Side chains at the interface of a minibinder and a PqqD family protein

A tyrosine stands out among the strand residues of this site, offering a binder both an aromatic ring to lean on and a hydroxyl for hydrogen bonding. It belongs to the target, a PqqD family protein from an unclassified Rothia, whose sequence here may be a single domain. All structures and binding outcomes below were computed, not measured.

Target sequence: MLYSRHRASAFTLRSDVESTENFETDCLYIANLETSVISIIDGVGIAIWNLLEEPIEDIDLIAAVAQIFGETSEVVAEGTLTFLEHLQESGFVEIQ

Starting minibinder, 86 residues: SLKEEILEIRRKIYEIILKIIAEVQLEEGIPPPTESFDKYFRIGNYELSEEFKKKFFEKLKKSPEFKEFKKLKEELKELEEELKNQ

A model of the two together, with the target as the first chain:
Amino acid sequence: MLYSRHRASAFTLRSDVESTENFETDCLYIANLETSVISIIDGVGIAIWNLLEEPIEDIDLIAAVAQIFGETSEVVAEGTLTFLEHLQESGFVEIQ
Amino acid sequence: SLKEEILEIRRKIYEIILKIIAEVQLEEGIPPPTESFDKYFRIGNYELSEEFKKKFFEKLKKSPEFKEFKKLKEELKELEEELKNQ
Repeated sequence: MLYSRHRASAFTLRSDVESTENFETDCLYIANLETSVISIIDGVGIAIWNLLEEPIEDIDLIAAVAQIFGETSEVVAEGTLTFLEHLQESGFVEIQ
Repeated sequence: SLKEEILEIRRKIYEIILKIIAEVQLEEGIPPPTESFDKYFRIGNYELSEEFKKKFFEKLKKSPEFKEFKKLKEELKELEEELKNQ
């Protein structure tokens, strides 16, 4: 499945608001511009959002998450796909 | 198109809103809400309390973006009325 960010979205990374925070405590504020839903993402979800800047296959996304966090794809696959499903249900990602 | 112009203005408005929300949360020391599937995967929907809304509007009114925010809201209203009249 090829995943991408919802076209009508806006986001702000907390570290862009205050430059002194380290990456590990960062969080991401996202908004769906059609529904006005606002969500907050942290941890691995920030990496997933960054990987979705361009359309990406679910297999490749899982492998990238595994590599970034020093795990096997088997360890992160279920959690990654569940997170993508939540983002899709909330209107923040699309399947192409 | 008129719908695309409306969307772009909404994007600019929400970029300001998200910045102000982040600033208020930083000042309050309130951690982001989390719903966890495991230790790696967390997401939380944002809900505004009445106390938070007051702090948000106080912060917004003092921000350098406030003049732009008001202008964008006026432009959005005009475009939405124009769309209704098509």

The binder's first helix lay across the target's strands, including that tyrosine, Tyr29. A binder loop met the target's helices around Phe83, and a short binder strand paired with the target's backbone at Ile40. Each variant was built on, and compared with, the best design so far, called the reference.

The first swap was Glu15→Leu in the binder's helix, where the glutamate only grazed target Ala10 and Thr12. It was predicted to improve binding and was kept. Leucine settled against Ala10, whose methyl group probably suited a compact hydrocarbon better than a carboxylate.

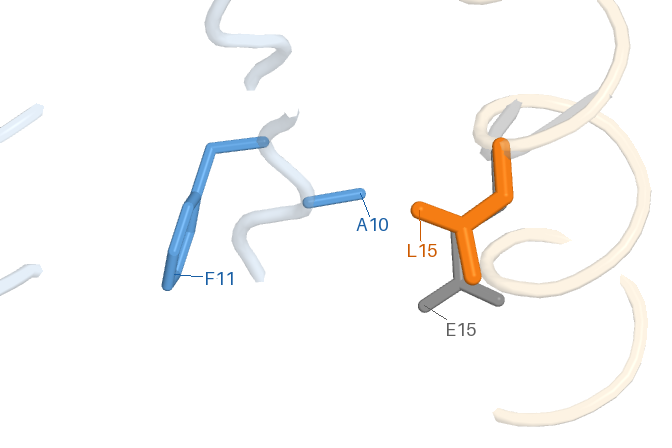
Glu15→Leu beside target Ala10 and Phe11, with the old side chain gray, the new one orange and target residues blue. These views use one predicted model apiece and draw its polar contacts as dashes; the text follows the consensus of the predictions, so the two can differ.

Leu15→Trp replaced that same leucine on target Ala10, together with Asp38→Glu at a loop position with no stable contact. Predicted binding was severely impaired. Tryptophan only skimmed target Phe11 and Thr12, and Glu38 found no partner. The indole may have been too large to sit on Ala10, though its effect was not isolated.

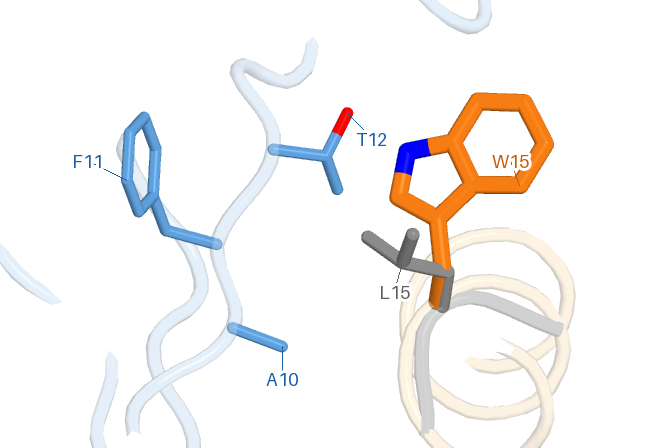
Leu15→Trp with target Ala10, Phe11 and Thr12.

The next variant combined Ala22→Ile and Phe37→Ile. The helical alanine touched target Val17 and Tyr29, while the loop phenylalanine, in this reference, just brushed target Gly79. The pair was predicted to improve binding, and both entered the reference. Ile22 kept the alanine's partners and reached target Arg14, and Ile37 rested on target Phe83 and His86. Either branched side chain may have filled space better, outweighing some helix contacts lost elsewhere.

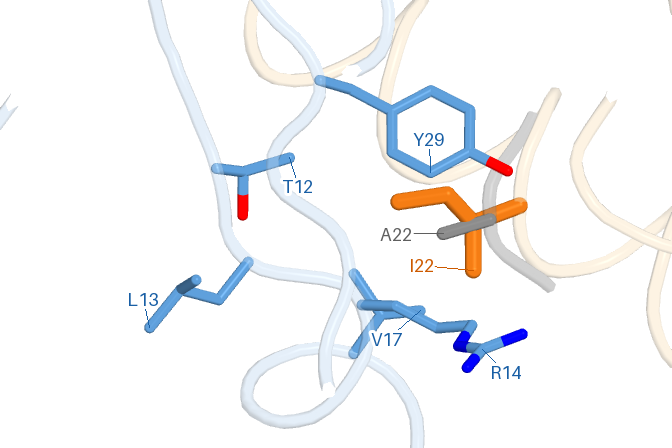
Ala22→Ile with target Thr12, Leu13, Arg14, Val17 and Tyr29.

Binder Asp38, which now lay against target Gly79, was changed in Asp38→Arg. The prediction was impaired binding. Arginine made no lasting contact. A long, positive side chain may have suited this loop poorly, but the contacts gave no firm explanation.

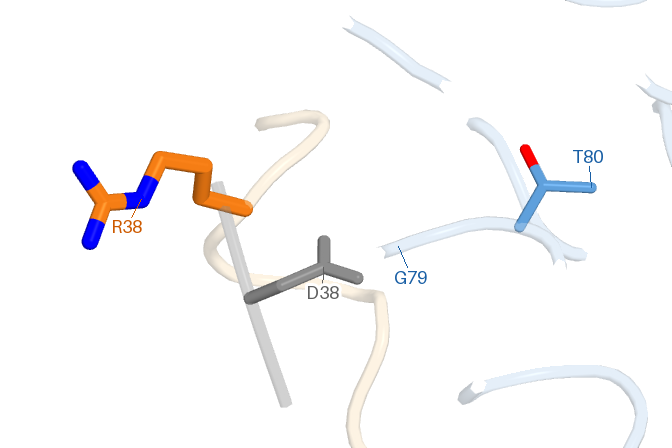
Asp38→Arg near target Gly79 and Thr80.

Glu4→His altered a helix residue that grazed target Arg7, and Gly44→Pro altered the strand residue whose backbone hydrogen-bonded to target Ile40. Together they were predicted to impair binding. His4 had no steady partner, and Pro44 touched Ile40 without the hydrogen bond. Proline lacks an amide hydrogen, so disrupted strand pairing was a plausible contributor.

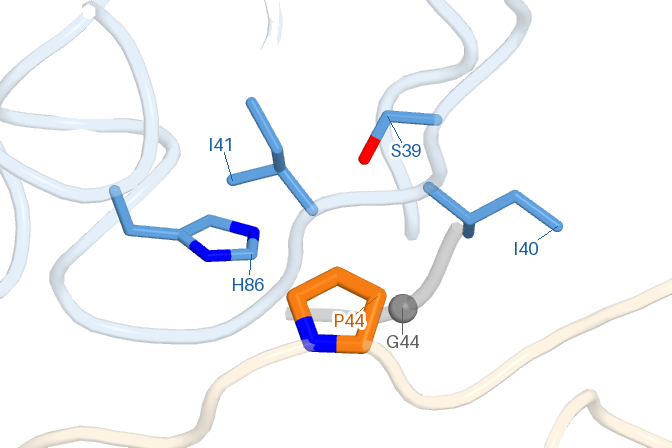
Gly44→Pro with target Ser39, Ile40, Ile41 and His86.

Leu18→Tyr changed a helix residue nestled among target Phe11, Thr12, Tyr29 and Ile38. Predicted binding was greatly impaired, and the complex could not be modelled with confidence. The hollow probably had too little room for a rigid ring and its hydroxyl.

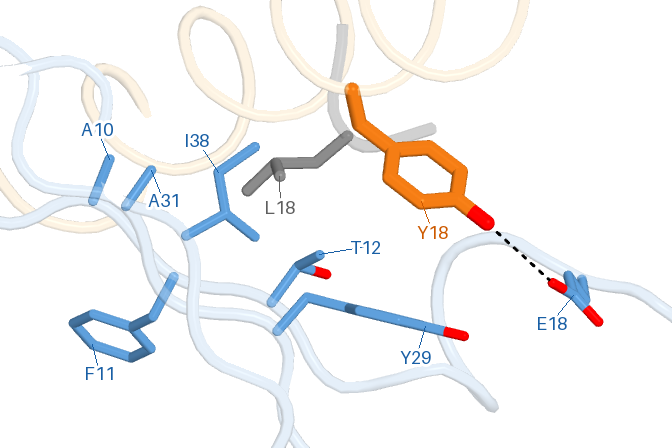
Leu18→Tyr among target Ala10, Phe11, Thr12, Glu18, Tyr29, Ala31 and Ile38.

In the binder's strand, Asn45→Asp replaced an amide that hydrogen-bonded to target Ser39 and Ser90. Predicted binding hardly moved, and the reference stood. Aspartate retained the bond to Ser39, suggesting that a similarly shaped acceptor could serve.

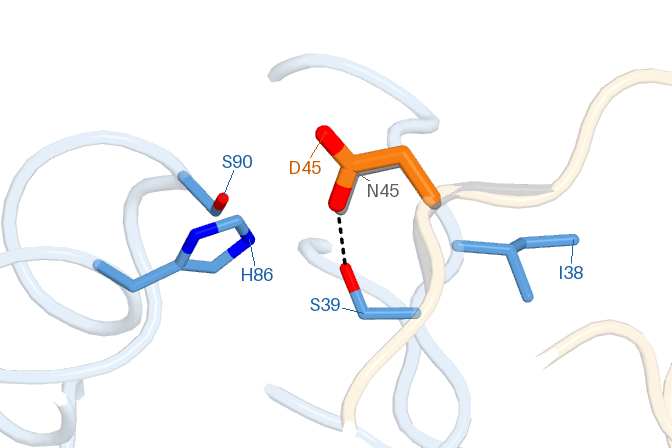
Asn45→Asp with target Ile38, Ser39, His86 and Ser90.

Leu7→Ile rearranged a helix side chain lying on target Ala8 and Leu33. It left predicted binding essentially unchanged and was not adopted. Isoleucine touched only Ala8, so this position's contact with Leu33 apparently mattered little.

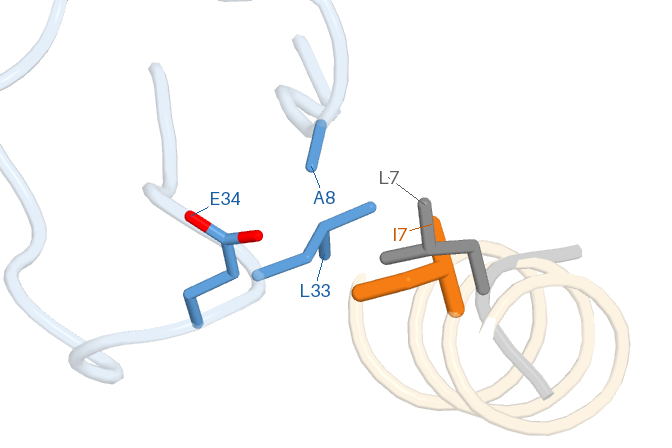
Leu7→Ile with target Ala8, Leu33 and Glu34.

Leu7→Tyr, at the same site on target Ala8 and Leu33, came with Gly44→Phe opposite target Ile40. This variant was predicted to impair binding. Tyr7 traded Leu33 for packing and a hydrogen bond with target Glu34, while Phe44 kept the backbone bond and leaned on Ile40. These added contacts did not explain the decline, which could have come from either ring.

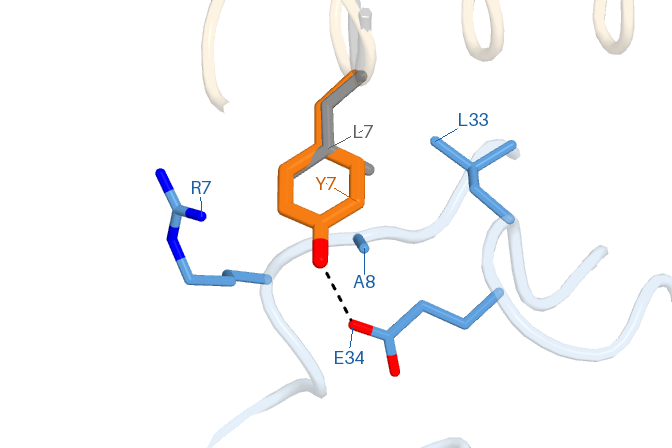
Leu7→Tyr with target Arg7, Ala8, Leu33 and Glu34.

Gln25→Trp removed a helix residue that both lay against and hydrogen-bonded to target Tyr29, while Gly44→His again changed the partner of target Ile40. Binding was predicted to be badly impaired, and no reliable arrangement of the complex emerged. Losing the glutamine's fit to Tyr29, crowding the strand, or both could have been responsible.

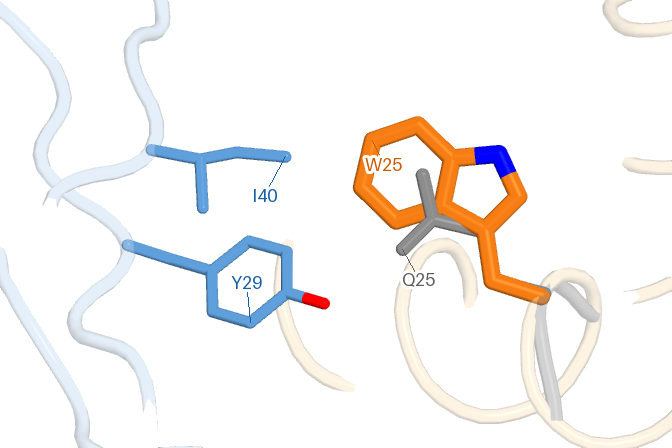
Gln25→Trp with target Tyr29 and Ile40.

Two strand residues changed in Ile43→Thr and Asn45→Ser. The isoleucine had packed against target Ile41 and Phe83, and the asparagine had bonded to target Ser39 and Ser90. The model predicted impaired binding. Thr43 hydrogen-bonded to target Ser39 and the Ile40 backbone and touched His86, while Ser45 had no stable contact. The new polar bonds probably failed to repay the lost hydrophobic packing and the asparagine's bonds.

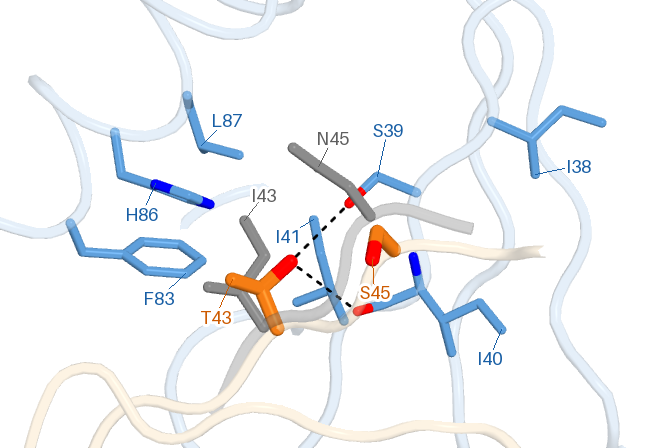
Ile43→Thr and Asn45→Ser with target Ile38, Ser39, Ile40, Ile41, Phe83, His86 and Leu87.

In the binder's loop, Pro33→Ser and Asp38→Ser replaced residues resting on target Ile40 and Gly79, respectively. Predicted binding stayed about level, and neither was kept. Ser33 only brushed Ile40, and Ser38 lost Gly79. Both contacts seemed dispensable, so the earlier cost of arginine at 38 probably involved more than losing Gly79.

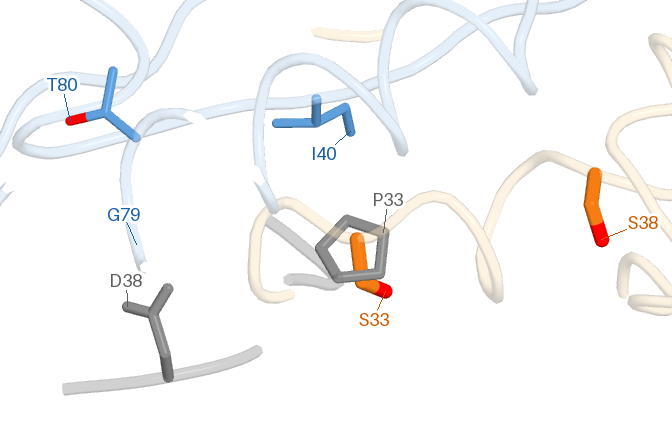
Pro33→Ser and Asp38→Ser with target Ile40, Gly79 and Thr80.

Arg42→Gly removed the strand's salt bridge to target Asp42, and Gly44→Lys added a long side chain at the backbone bond to target Ile40. The combination was predicted to impair binding. Lys44 preserved that bond, but Gly42 made only glancing contacts. Although binder Ser36 gained a hydrogen bond to Asp42, the missing charge pair was a likely cost, with the lysine's share unknown.

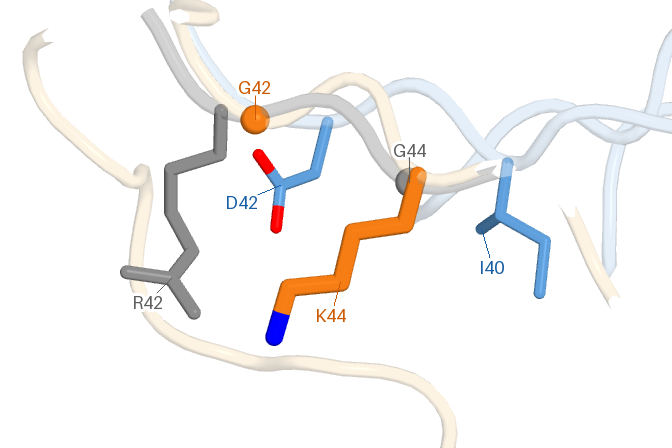
Arg42→Gly and Gly44→Lys with target Ile40 and Asp42.

Pro33→Glu, at the loop contact with target Ile40, was paired with Tyr46→Phe, just beyond the strand. The tyrosine covered target Ile38 and Ile40 and shared a backbone hydrogen bond with Ile38. Predicted binding improved, and this variant became the reference. Phe46 kept those interactions and Glu33 scarcely reached Ile40, while binder Pro32, Thr34 and Ile43 gained contacts with target Ile40, Asp42 and Ser39, respectively. The loop may have resettled, or the less polar ring may have suited the isoleucines better; the two effects were not separated.

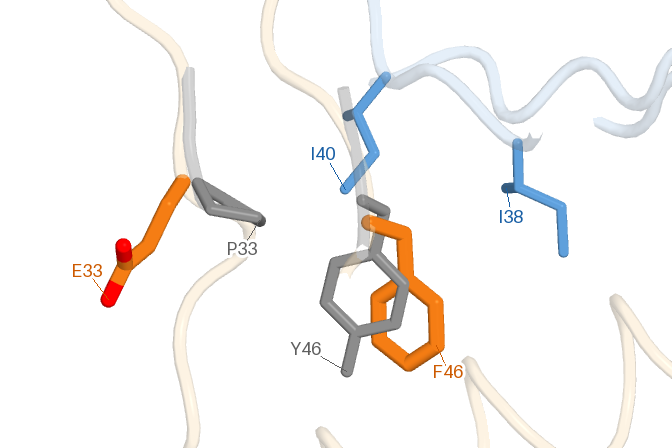
Tyr46→Phe and Pro33→Glu with target Ile38 and Ile40.

Lys19→Arg and Glu23→Tyr changed helix residues that both touched target Val17. They made no appreciable difference to predicted binding and were set aside. Both replacements still touched Val17, which could apparently be met by quite different side chains.

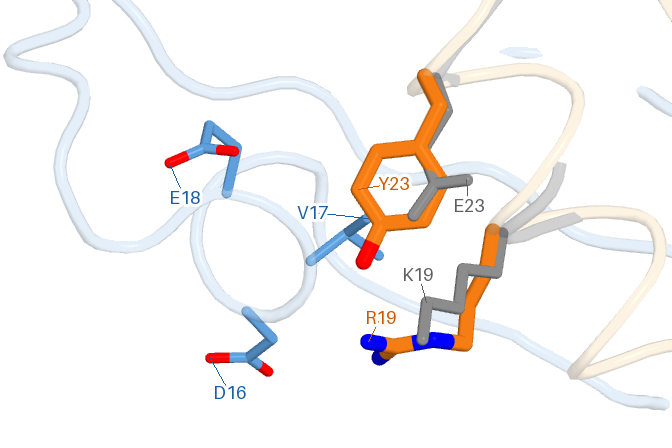
Lys19→Arg and Glu23→Tyr with target Asp16, Val17 and Glu18.

Phe41→Trp enlarged the loop residue seated among target Val44, Gly45, Ile48, Gly79, Thr80 and Phe83. It was predicted to impair binding sharply. Tryptophan hydrogen-bonded to the Gly79 backbone but lost Gly45, and neighbouring binder Asp38 and Tyr40 lost contacts with target Gly79 and Phe69. The larger ring probably sat differently in the pocket and displaced the loop.

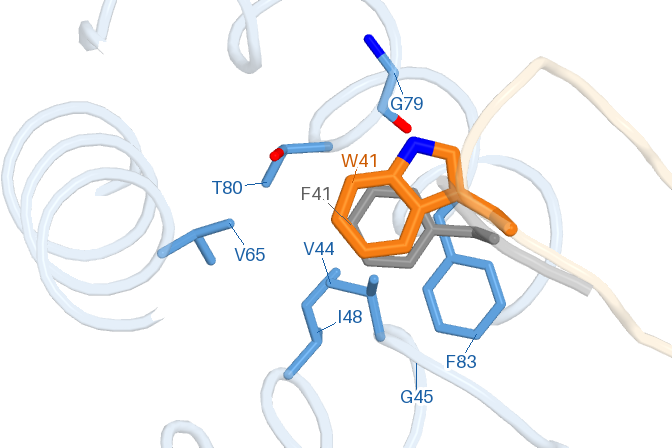
Phe41→Trp among target Val44, Gly45, Ile48, Val65, Gly79, Thr80 and Phe83.

The best design carried Glu15→Leu, Ala22→Ile, Pro33→Glu, Phe37→Ile and Tyr46→Phe. It was predicted to bind far better than the starting minibinder, with a confidently modelled interface.

Final sequence: SLKEEILEIRRKIYLIILKIIIEVQLEEGIPPETESIDKYFRIGNFELSEEFKKKFFEKLKKSPEFKEFKKLKEELKELEEELKNQ

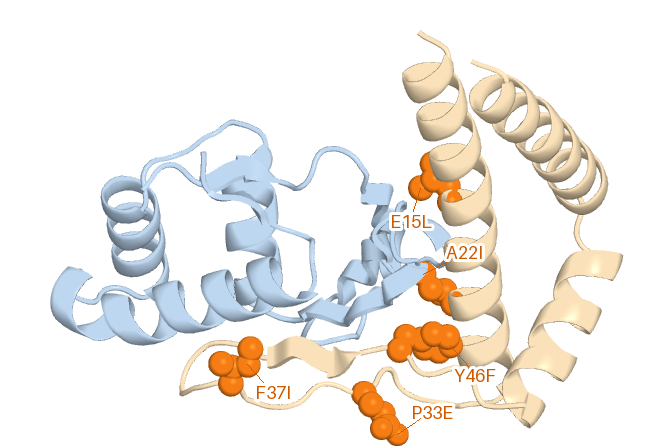
The final complex, with the target pale blue, the binder pale orange and the side chains that differ from the start as orange spheres.

For this target, the predictions favor closely fitted hydrophobic side chains. The clearest cases are binder Leu18 in the hollow by target Tyr29 and Ile38, Phe41 in the pocket by target Val44 and Phe83, and Leu15 on target Ala10. With less certain individual credit, they favor binder Ile22 against target Val17 and Tyr29, Ile37 and Ile43 against target Phe83, and Phe46 over target Ile38 and Ile40.

The favored polar framework keeps backbone pairing at target Ile38 and Ile40, binder Arg42 against target Asp42, Gln25 against target Tyr29, and asparagine or aspartate at 45 against target Ser39. Glycine is the safest choice at binder position 44, since every replacement fared worse, though always alongside another swap. Binder positions 19, 23 and 33 appear tolerant. The predictions argue against larger rings at binder positions 18 and 41 and probably 15, against arginine at 38, and against giving up a snug hydrophobic fit for an extra hydrogen bond.